# Reading a Nanobody Interface, One Mutant at a Time

A tryptophan lies at the heart of this site: a broad aromatic surface on a strand of the target, with positively charged residues nearby. What should a binder place against it, and against its neighbors? The target is a Crp/Fnr family transcriptional regulator from Actinomycetes, possibly one domain of it. Proteins of this family typically bind DNA and switch genes on or off. The binder is a nanobody, a single antibody domain that makes most of its contacts through three loops, CDR1 to CDR3.

All structures here are modelled, and computation, not experiment, judged whether each change strengthens, weakens or preserves binding.

Target sequence: MLAQLSPAASTEFLALGTARVVTANTVLLHEGERSNHVLLLVNGCVKVTAAAQDGRVALLAIRVGGDLVGELGSLDDQPRSATVTTVGKVWLRVITQASFHEFLARRSDAALAISKSVATKLRWATRRRVDFSGCEVRVRLARVLVELAEGYGRTTSDGVVIGVSLTQPELAALVGAAEPTVHKALAALRHDEVLSTGYRRTTIRDYPALRAMAGVDLAS

Starting nanobody sequence: QVQLQESGGGLVQAGGSLRLSCAASAAIFRKHIMGWYRQAPGKERAAAAAAGPGLEPAAADSVKGRFTISRDNAKNTVYLQMNSLKPEDTAVYYCAADELFGGGTDYWGQGTQVTVSS

Co-folded model of the target and the binder:
């Protein structure tokens, strides 16, 4: 989101509200609460989750520095749509609804950038719904991994390292499949040397092969 | 390959003060959020304070009002002024260089011990 702003707009946005440093595993927003402030992430990673009827926690998204969380409740005054929890340390700004709306009113370029950010999040959610109905788990897994690599990946001599720590249950939630099914698909990718995994770490060793499995032109 | 150099740790009585320093290369310092993390015995490493280039500094709630971080851009050095120290502030303190507008920490210091006696 910040990358879509002019330097002047980005500097102004980063001056809003109050700076905070938050430790790992801290709930920033609770699903269903009626708060309306916005959190601007400067550094770190958060998980966006919702409770399922059976009490399981479904991972809906990951957000990192340069993005917003809580903006929907600030824009539409609805209760928080999900719980937001820090993975590791997070540096953020807490911005009141009033300050956020004033900034958007003053800067149409910022309003456009936030609209594009919301559209991007909607396209992600739509793609997952379509994929759930029409793609094999192997293809859905490849697409999720490509998107994580593009959003959070870091190129190294060993391949593209996805710099966000996801467990297999969390990855299964993003893919929309049962853990054993995702585990088998990951094992196949490891066997084909397309990726390697460690404790909460994934390295894409053959990114062209992964993209081919995903069948993806993400620009469309 | 030490990229960050901490100094200033030691033993201090409760109620006392210490100032930690962390020097970095200009290339690192200019492009990172410089921060201090601490790890108490048996605990996970936790953020204490951070300062980004051109950004207001922040401190964790547990140390807010007692710890102040500052950047000296001419010396490529970040400082942590720790006042009103308590025994629970006893920890190894690490300097870190966090990715600006990203999710991770690119560099860690070796750590410096701070011990607060009661």
């Amino acid at each position: 989101m910040l990358a879509q702003l002019s330097p002047a707009a980005s500097t102004e946005f980063l001056a809003l509200g109050t700076a905070r440093v938050v430790t790992a595993n801290t709930v920033l927003l609770h699903e269903g609460e009626r708060s309306n402030h916005v959190l601007l992430l400067v550094n770190g990673c958060v998980k966006v989750t919702a409770a399922a009827q059976d009490g399981r926690v479904a991972l809906l998204a990951i957000r990192v520095g340069g993005d917003l969380v809580g903006e929907l409740g600030s824009l539409d005054d609805q209760p928080r749509s999900a719980t937001v929890t820090t993975v590791g340390k997070v540096w953020l700004r807490v911005i009141t609804q009033a300050s956020f709306h004033e900034f958007l009113a003053r800067r149409s370029d910022a309003a456009l950038a936030i609209s594009k950010s919301v559209a991007t999040k909607l396209r992600w959610a739509t793609r997952r719904r379509v994929d759930f109905s029409g793609c094999e788990v192997r293809v859905r897994l490849a697409r999720v991994l490509v998107e994580l690599a593009e959003g959070y990946g870091r190129t190294t001599s060993d391949g593209v390292v996805i710099g966000v720590s996801l467990t297999q249950p969390e990855l299964a939630a993003l893919v929309g499949a049962a853990e054993p099914t995702v585990h088998k698909a990951l094992a196949a990718l490891r066997h084909d040397e397309v990726l390697s995994t460690g404790y909460r770490r994934t390295t894409i060793r053959d990114y062209p092969a992964l993209r081919a499995m995903a069948g993806v032109d993400l620009a469309s | 390959q030490v990229q960050l150099q901490e100094s200033g740790g030691g033993l201090v009585q409760a109620g006392g003060s210490l100032r930690l320093s962390c020097a970095a290369s200009a290339a690192i310092f200019r492009k990172h959020i410089m921060g201090w993390y601490r790890q108490a015995p048996g605990k996970e490493r936790a953020a204490a304070a951070a300062a980004g280039p051109g950004l207001e500094p922040a401190a964790a709630d547990s140390v807010k009002g007692r710890f102040t971080i500052s950047r000296d851009n001419a010396k490529n050095t970040v400082y942590l002024q720790m006042n009103s120290l308590k025994p629970e502030d006893t920890a190894v303190y690490y300097c870190a260089a966090d990715e600006l507008f990203g999710g991770g920490t690119d560099y860690w210091g070796q750590g410096t011990q701070v011990t607060v006696s009661s």

Numbering simply counts along each chain, not by an antibody scheme.

The tryptophan is the target's Trp91. In the starting model, the binder's Ile33 (CDR1), Ala50 and Ala58 (both CDR2) rest against it. Around it, opposite charges pair up: binder Asp98 with target Lys89, Glu56 with Arg93, Asp61 with Arg20, and Asp106 with Arg154. CDR3 lies along target residues 42 to 45, where Phe101 covers Leu2, Leu14 and Val42. Each mutant below starts from the running best, the strongest predicted design so far.

## 1. Glu99Arg/Phe101Met/Gly103Phe

What happens when three CDR3 positions change together: an acid to a base, an aromatic to a flexible chain, and a glycine to an aromatic?

Prediction: binding is stronger, and this mutant becomes the running best. Gly103 had only grazed the target; Phe103 now lies against Gly44, Cys45, Val64, Tyr152, Gly163 and Val164. Met101 keeps Leu2 and adds Gly66, but gives up Leu14, Val42 and a backbone hydrogen bond to Val42. Arg99 keeps its backbone hydrogen bond to Asn43, though its positive charge sits near Arg154, and Gly102 loses its own bond to Asn43. The large aromatic ring on a mostly nonpolar patch is the likeliest gain, but the three mutations are not separated.

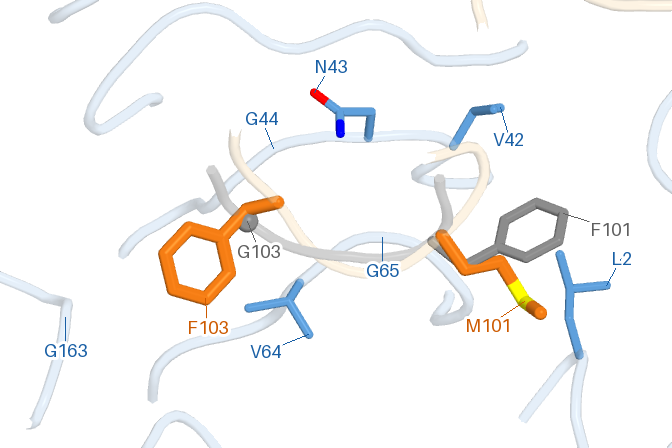
Close-up of Phe101Met/Gly103Phe, with old side chains gray, new ones orange, and the target's Leu2, Val42, Gly44 and Val64 among the residues in blue. Only one of the repeated predictions is pictured each time, with dashes for its possible hydrogen bonds; the text counts only contacts that most of the models share.

## 2. Ala51Val/Gly52Ala/Leu55Phe

CDR2 passes close to Trp91. What do three slightly larger side chains do there?

Prediction: the effect is negative, and the running best stays. Leu55 had touched both Leu14 and Trp91; Phe55 keeps only Leu14. Ala51 and Gly52 each had a light contact with Trp91, and neither replacement holds one reliably. Less cover over Trp91 may explain the result, whichever mutation is responsible.

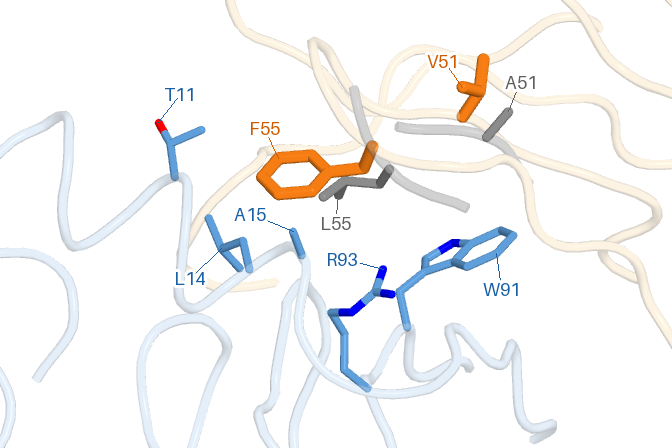
Close-up of Leu55Phe/Ala51Val near the target's Leu14, Trp91 and Arg93.

## 3. Asp98Gly/Leu100Arg

Asp98, in CDR3, faces the target's Lys89, while Leu100 lightly touches Val42 and Asn43. What if the first loses its charge and the second gains one?

Prediction: this mutant is much less likely to bind, by the model, and is not carried forward. Asp98 had formed a salt bridge with Lys89, which glycine, having no charged side chain, cannot replace. That is a plausible reason, but the model finds no dependable placement for the mutant, so its new contacts cannot be read.

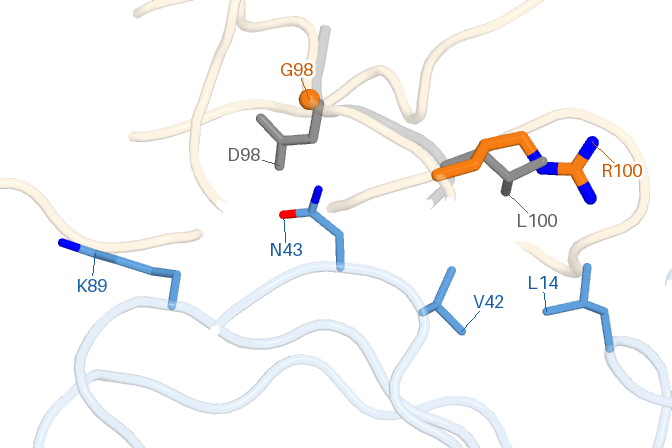
Close-up of Leu100Arg/Asp98Gly near the target's Val42, Asn43 and Lys89.

## 4. Gly52Leu/Ala58Lys

Two small CDR2 residues become long ones. How does the site respond?

Prediction: binding is far weaker, and the running best is unchanged. Ala58 had sat against Ala19, Arg20 and Val21; Lys58 only brushes Ala19. There are gains: Leu52 reaches Val42, Leu55 reaches Ala15, and Asp98 hydrogen-bonds to Trp91. They do not make up the difference. Perhaps the long lysine fits poorly where a small alanine sat, though Gly52Leu may share the blame.

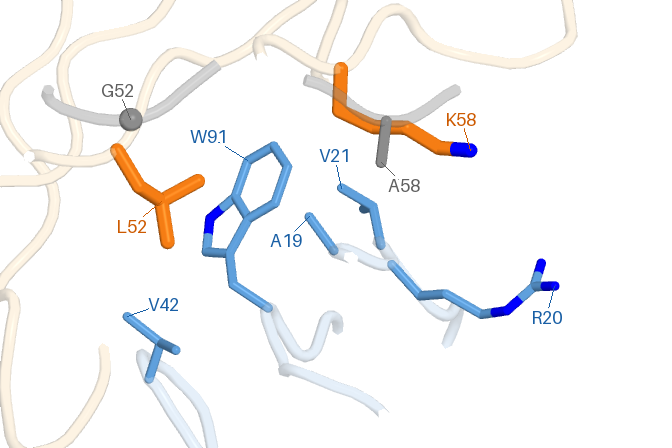
Close-up of Ala58Lys/Gly52Leu near the target's Ala19, Arg20, Val42 and Trp91.

## 5. Ile33Tyr/Leu100Glu/Phe103Leu

One mutation falls in CDR1 and two in CDR3. Can tyrosine, glutamate and leucine take over these places?

Prediction: the effect is strongly negative, so the running best stays. Ile33 had rested on Val42 and Trp91, Leu100 had lightly met Val42 and Asn43, and Phe103 had covered the patch from Gly44 to Val164. No reliable placement emerges for the replacements. Leucine is smaller than phenylalanine and has no ring, so it may cover that patch less well, but the mutations cannot be told apart.

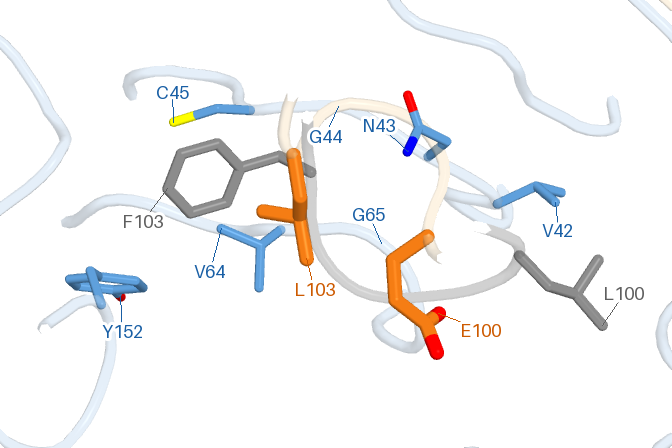
Close-up of Phe103Leu/Leu100Glu, laid onto the earlier design's pose, near the target's Val42, Gly44, Val64 and Tyr152.

## 6. Pro57Leu/Phe103His

Here the Phe103 ring is exchanged for the smaller, more polar ring of histidine, alongside a CDR2 mutation. What does that do?

Prediction: binding is about the same, and the running best is kept. His103 holds Gly44 and Tyr152 but lets go of Cys45, Val64, Gly163 and Val164. Position 57 makes the same faint contact with Ala19 either way. Elsewhere, Ala47 now meets Trp91, Asp98 hydrogen-bonds to Trp91, and Met101 regains a backbone hydrogen bond with Val42. These gains may offset what the smaller ring gives up.

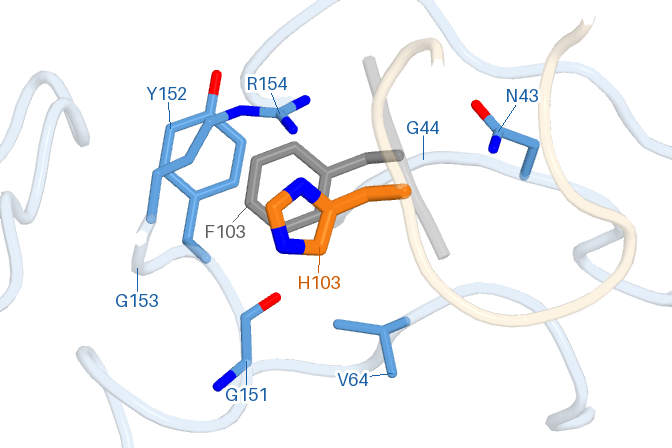
Close-up of Phe103His near the target's Gly44, Val64, Tyr152 and Arg154.

## 7. His32Tyr/Ala50Phe

Position 32 is in CDR1, with no lasting contact; Ala50 is in CDR2, against Trp91. What do two aromatic residues bring?

Prediction: this mutant is more likely to bind, by the model, and becomes the running best. Phe50 keeps Trp91 and adds Val21 and Lys89. Tyr32 still has no lasting contact with the target. There are costs: Ile33 leaves Val42, and Ala58 leaves Ala19 and Arg20. The wider aromatic surface of Phe50 probably helps, though an indirect effect of Tyr32 cannot be excluded.

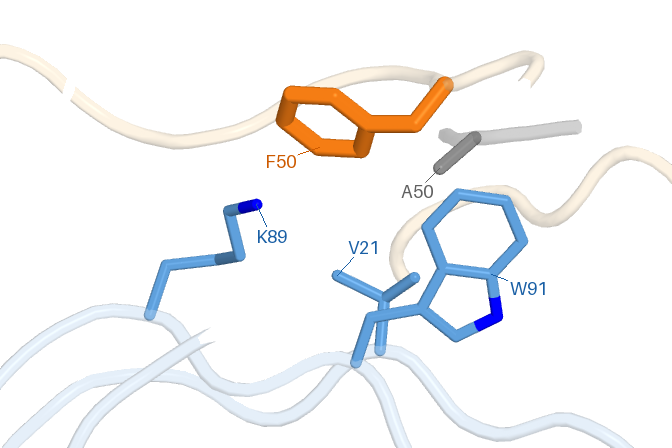
Close-up of Ala50Phe near the target's Val21, Lys89 and Trp91.

## 8. Arg99Ile/Leu100Asp

Arg99 sits near Arg154, a residue of like charge. What if it becomes neutral while its neighbor Leu100 turns acidic?

Prediction: binding is far weaker, and the mutant is set aside. Arg99 had lain against Arg154 and offered a backbone hydrogen bond to Asn43; Leu100 had touched Val42 lightly. The mutant has no trustworthy placement. Relieving the like charges might have been expected to help, so the old contacts do not explain the drop. One possibility is that a charge at position 100 sits badly beside nonpolar Val42.

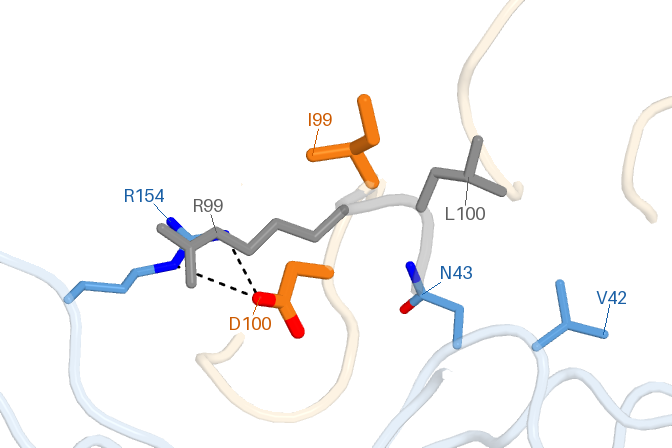
Close-up of Arg99Ile/Leu100Asp near the target's Val42, Asn43 and Arg154.

## 9. Ala59His/Gly102Ala/Asp106Ser

This mutant combines a CDR2 mutation with two in CDR3. Which of the old contacts are at stake?

Prediction: the effect is strongly negative, leaving the running best in place. Asp106 had formed a salt bridge with Arg154, Gly102 had shared backbone hydrogen bonds with Gly44 and Gly65, and Ala59 had grazed Val21. No dependable pose shows what replaces them. Serine carries no charge to answer Arg154, which may contribute, but the three effects remain mixed.

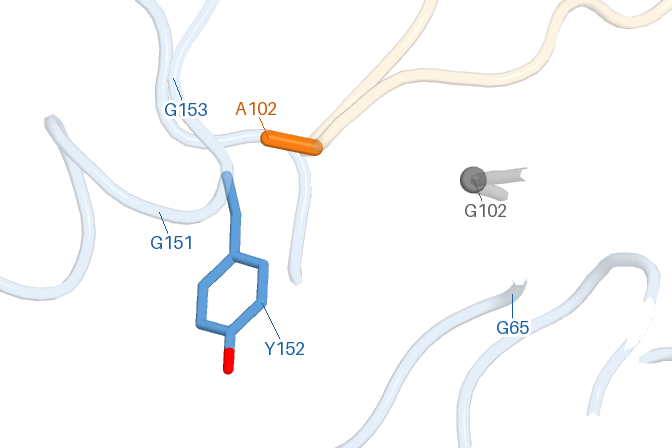
Close-up of Gly102Ala, laid onto the earlier design's pose, near the target's Gly65, Gly151, Tyr152 and Gly153.

## 10. Ile33Leu/Leu100Ile/Met101Ile

All three mutations exchange one nonpolar side chain for another. Does shape alone matter?

Prediction: binding is weaker, and the running best stands. Leu33 keeps Asn43 and Trp91, and Ile100 still has only light contacts. The clearer change is at 101: Met101 had pressed on Leu2 and Gly66, whereas Ile101 merely skims Leu2, Val42, Gly65 and Gly66. Ala58 regains Ala19 and Arg20, and Asp61 pairs with Arg20, yet the balance is negative. Isoleucine's shorter, branched chain may reach less well than methionine's.

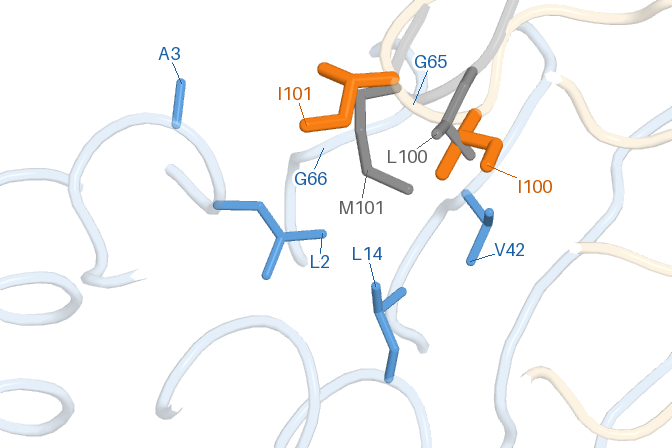
Close-up of Met101Ile/Leu100Ile near the target's Leu2, Leu14, Val42 and Gly66.

## 11. Met101Tyr/Gly102Thr

The same CDR3 stretch now receives an aromatic residue and a branched polar one. What changes?

Prediction: binding is stronger, and this mutant becomes the running best. Tyr101 covers Leu2, Leu14 and Val42, giving up Gly66, and forms a backbone hydrogen bond with Val42. Thr102 preserves the backbone hydrogen bonds to Gly44 and Gly65, and Asp61 now pairs with Arg20. Tyrosine's large ring probably suits this nonpolar cluster, although Thr102 arrived with it.

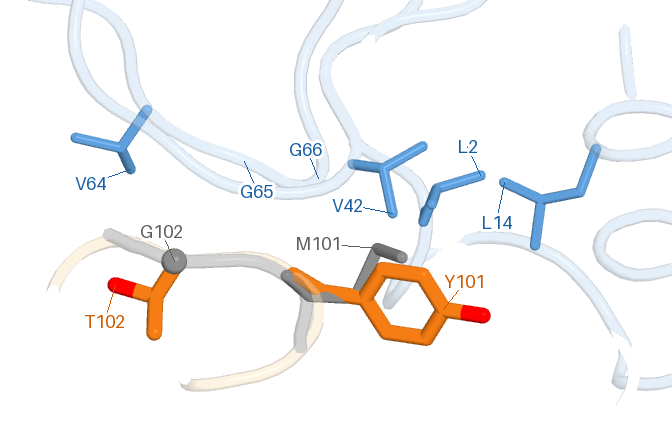
Close-up of Met101Tyr/Gly102Thr near the target's Leu2, Leu14, Val42 and Gly65.

## 12. Ala58Tyr/Phe103Ala/Gly104Arg

A small residue grows, a ring vanishes, and a glycine becomes a long charged residue. What is the combined effect?

Prediction: this mutant is much less likely to bind, by the model, and is not adopted. Ala58 had rested on Trp91, Phe103 on its broad patch from Gly44 to Val164, and Gly104 had brushed Asn43. The new arrangement cannot be placed reliably. Alanine is too small to cover what phenylalanine did, a likely part of the loss but not a proven one.

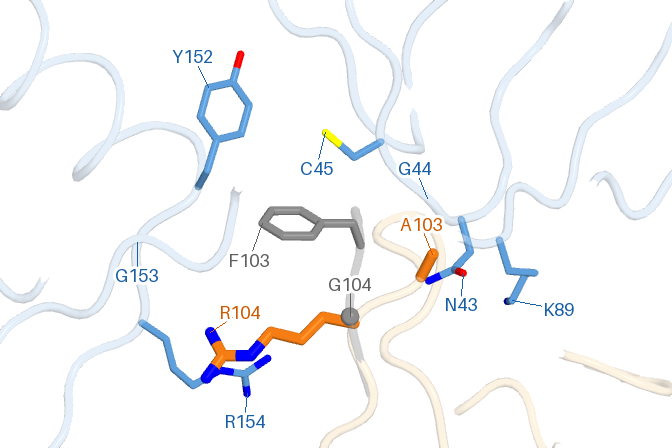
Close-up of Phe103Ala/Gly104Arg, laid onto the earlier design's pose, near the target's Asn43, Gly44, Tyr152 and Arg154.

## 13. Gly52Arg/Leu100Val

What if CDR2 gains a long basic residue while Leu100 is trimmed to valine?

Prediction: the effect is strongly negative, and the running best is retained. Arg52 does lie against Trp91, and Ala60 gains Val21. Meanwhile Val100 loses the light touch on Val42, Tyr101 loses Leu14 and its backbone hydrogen bond with Val42, and Thr102 loses its bond with Gly65. The weakened hold of CDR3 may outweigh the new contacts, but which mutation causes it is unclear.

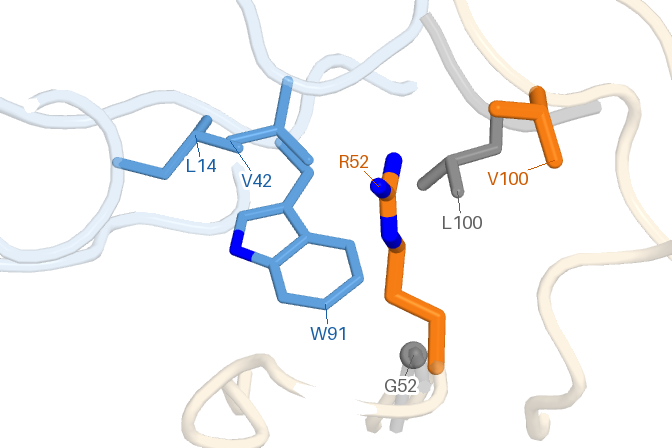
Close-up of Gly52Arg/Leu100Val near the target's Leu14, Val42 and Trp91.

## 14. Gly52Asp/Glu56Asp/Tyr101Leu

Glu56 and its replacement carry the same charge, while Tyr101 gives up its ring. How much of the interface survives?

Prediction: binding is far weaker, so nothing is carried forward. Yet much survives: Asp56 still pairs with Arg93, Asp52 still grazes Trp91, and Leu101 keeps Leu2, Leu14 and the backbone hydrogen bond with Val42. Its side chain trades Val42 for Gly66, and Asp61 loses Arg20. Losing that charge pair may matter, but these contacts do not fully explain so large a drop.

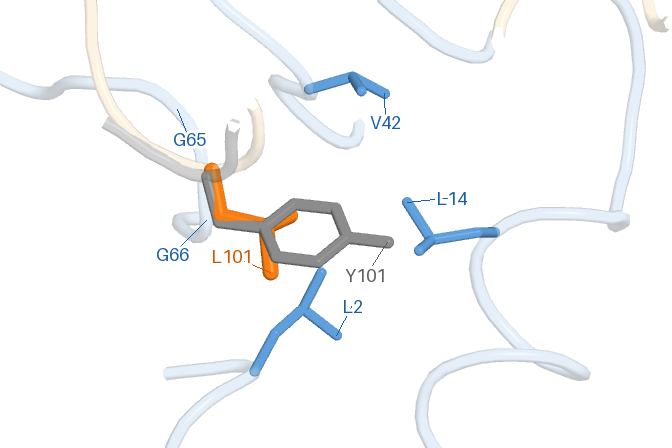
Close-up of Tyr101Leu near the target's Leu2, Leu14, Val42 and Gly66.

## 15. Phe50Leu/Gly52Met/Gly104Arg

Phe50 spans Val21, Lys89 and Trp91. What if leucine stands there, with two glycines also replaced?

Prediction: the effect is strongly negative, and the running best remains. Besides the contacts of Phe50, Gly52 had lightly touched Trp91 and Gly104 had touched Asn43. No dependable placement shows what follows. Leucine offers less surface than phenylalanine and no ring, which may account for part of the loss, while the two glycine mutations remain possible causes.

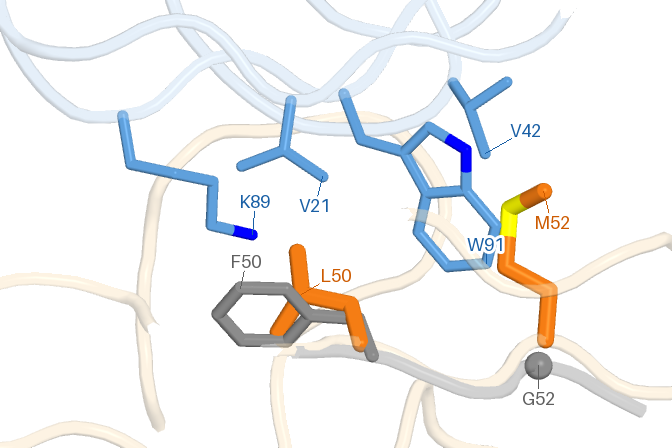
Close-up of Phe50Leu/Gly52Met, laid onto the earlier design's pose, near the target's Val21, Lys89 and Trp91.

## The overall best

The overall best is the mutant from section 11. It differs from the start by His32Tyr, Ala50Phe, Glu99Arg, Phe101Tyr, Gly102Thr and Gly103Phe, and its predicted binding is far stronger than the starting design's.

Final nanobody sequence: QVQLQESGGGLVQAGGSLRLSCAASAAIFRKYIMGWYRQAPGKERAAAAFAGPGLEPAAADSVKGRFTISRDNAKNTVYLQMNSLKPEDTAVYYCAADRLYTFGTDYWGQGTQVTVSS

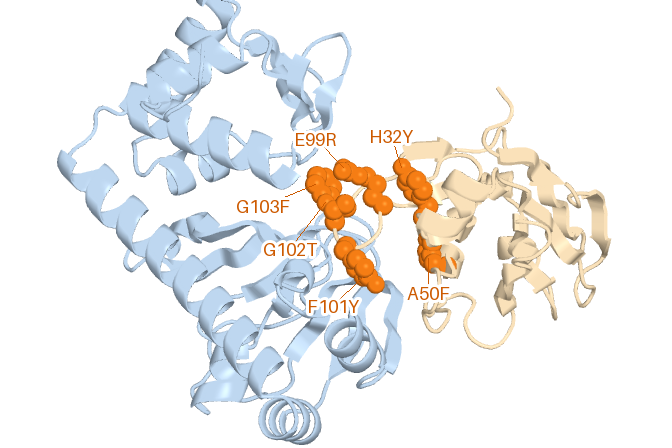
The whole final complex, with the target pale blue, the binder pale orange, and the side chains that differ from the start as orange spheres.

## What this target wants from a binder

The predictions favor aromatic side chains at three binder positions: 50, against Val21, Lys89 and Trp91; 101, against Leu2, Leu14 and Val42; and 103, against the patch from Gly44 to Val164. At 103, histidine roughly holds its own, while leucine and alanine appear only in much weaker mutants.

They also favor acids facing the target's bases: Asp98 toward Lys89, Glu56 toward Arg93 and Asp61 toward Arg20. Asp106 paired with Arg154 in earlier models, but that pair is not among the final design's main contacts, so its value is less certain.

Nonpolar Ile33 and Leu55 help cover Trp91, and backbone hydrogen bonds from CDR3 to Asn43, Gly44 and Gly65 deserve protection. Threonine at 102 is compatible with them.

What is best avoided? The predictions advise caution with larger residues at 52, 58 and 104, and with any replacement of Leu100, charged or not. Every such mutant scores worse, but always with other mutations present, so these are warnings rather than proven rules.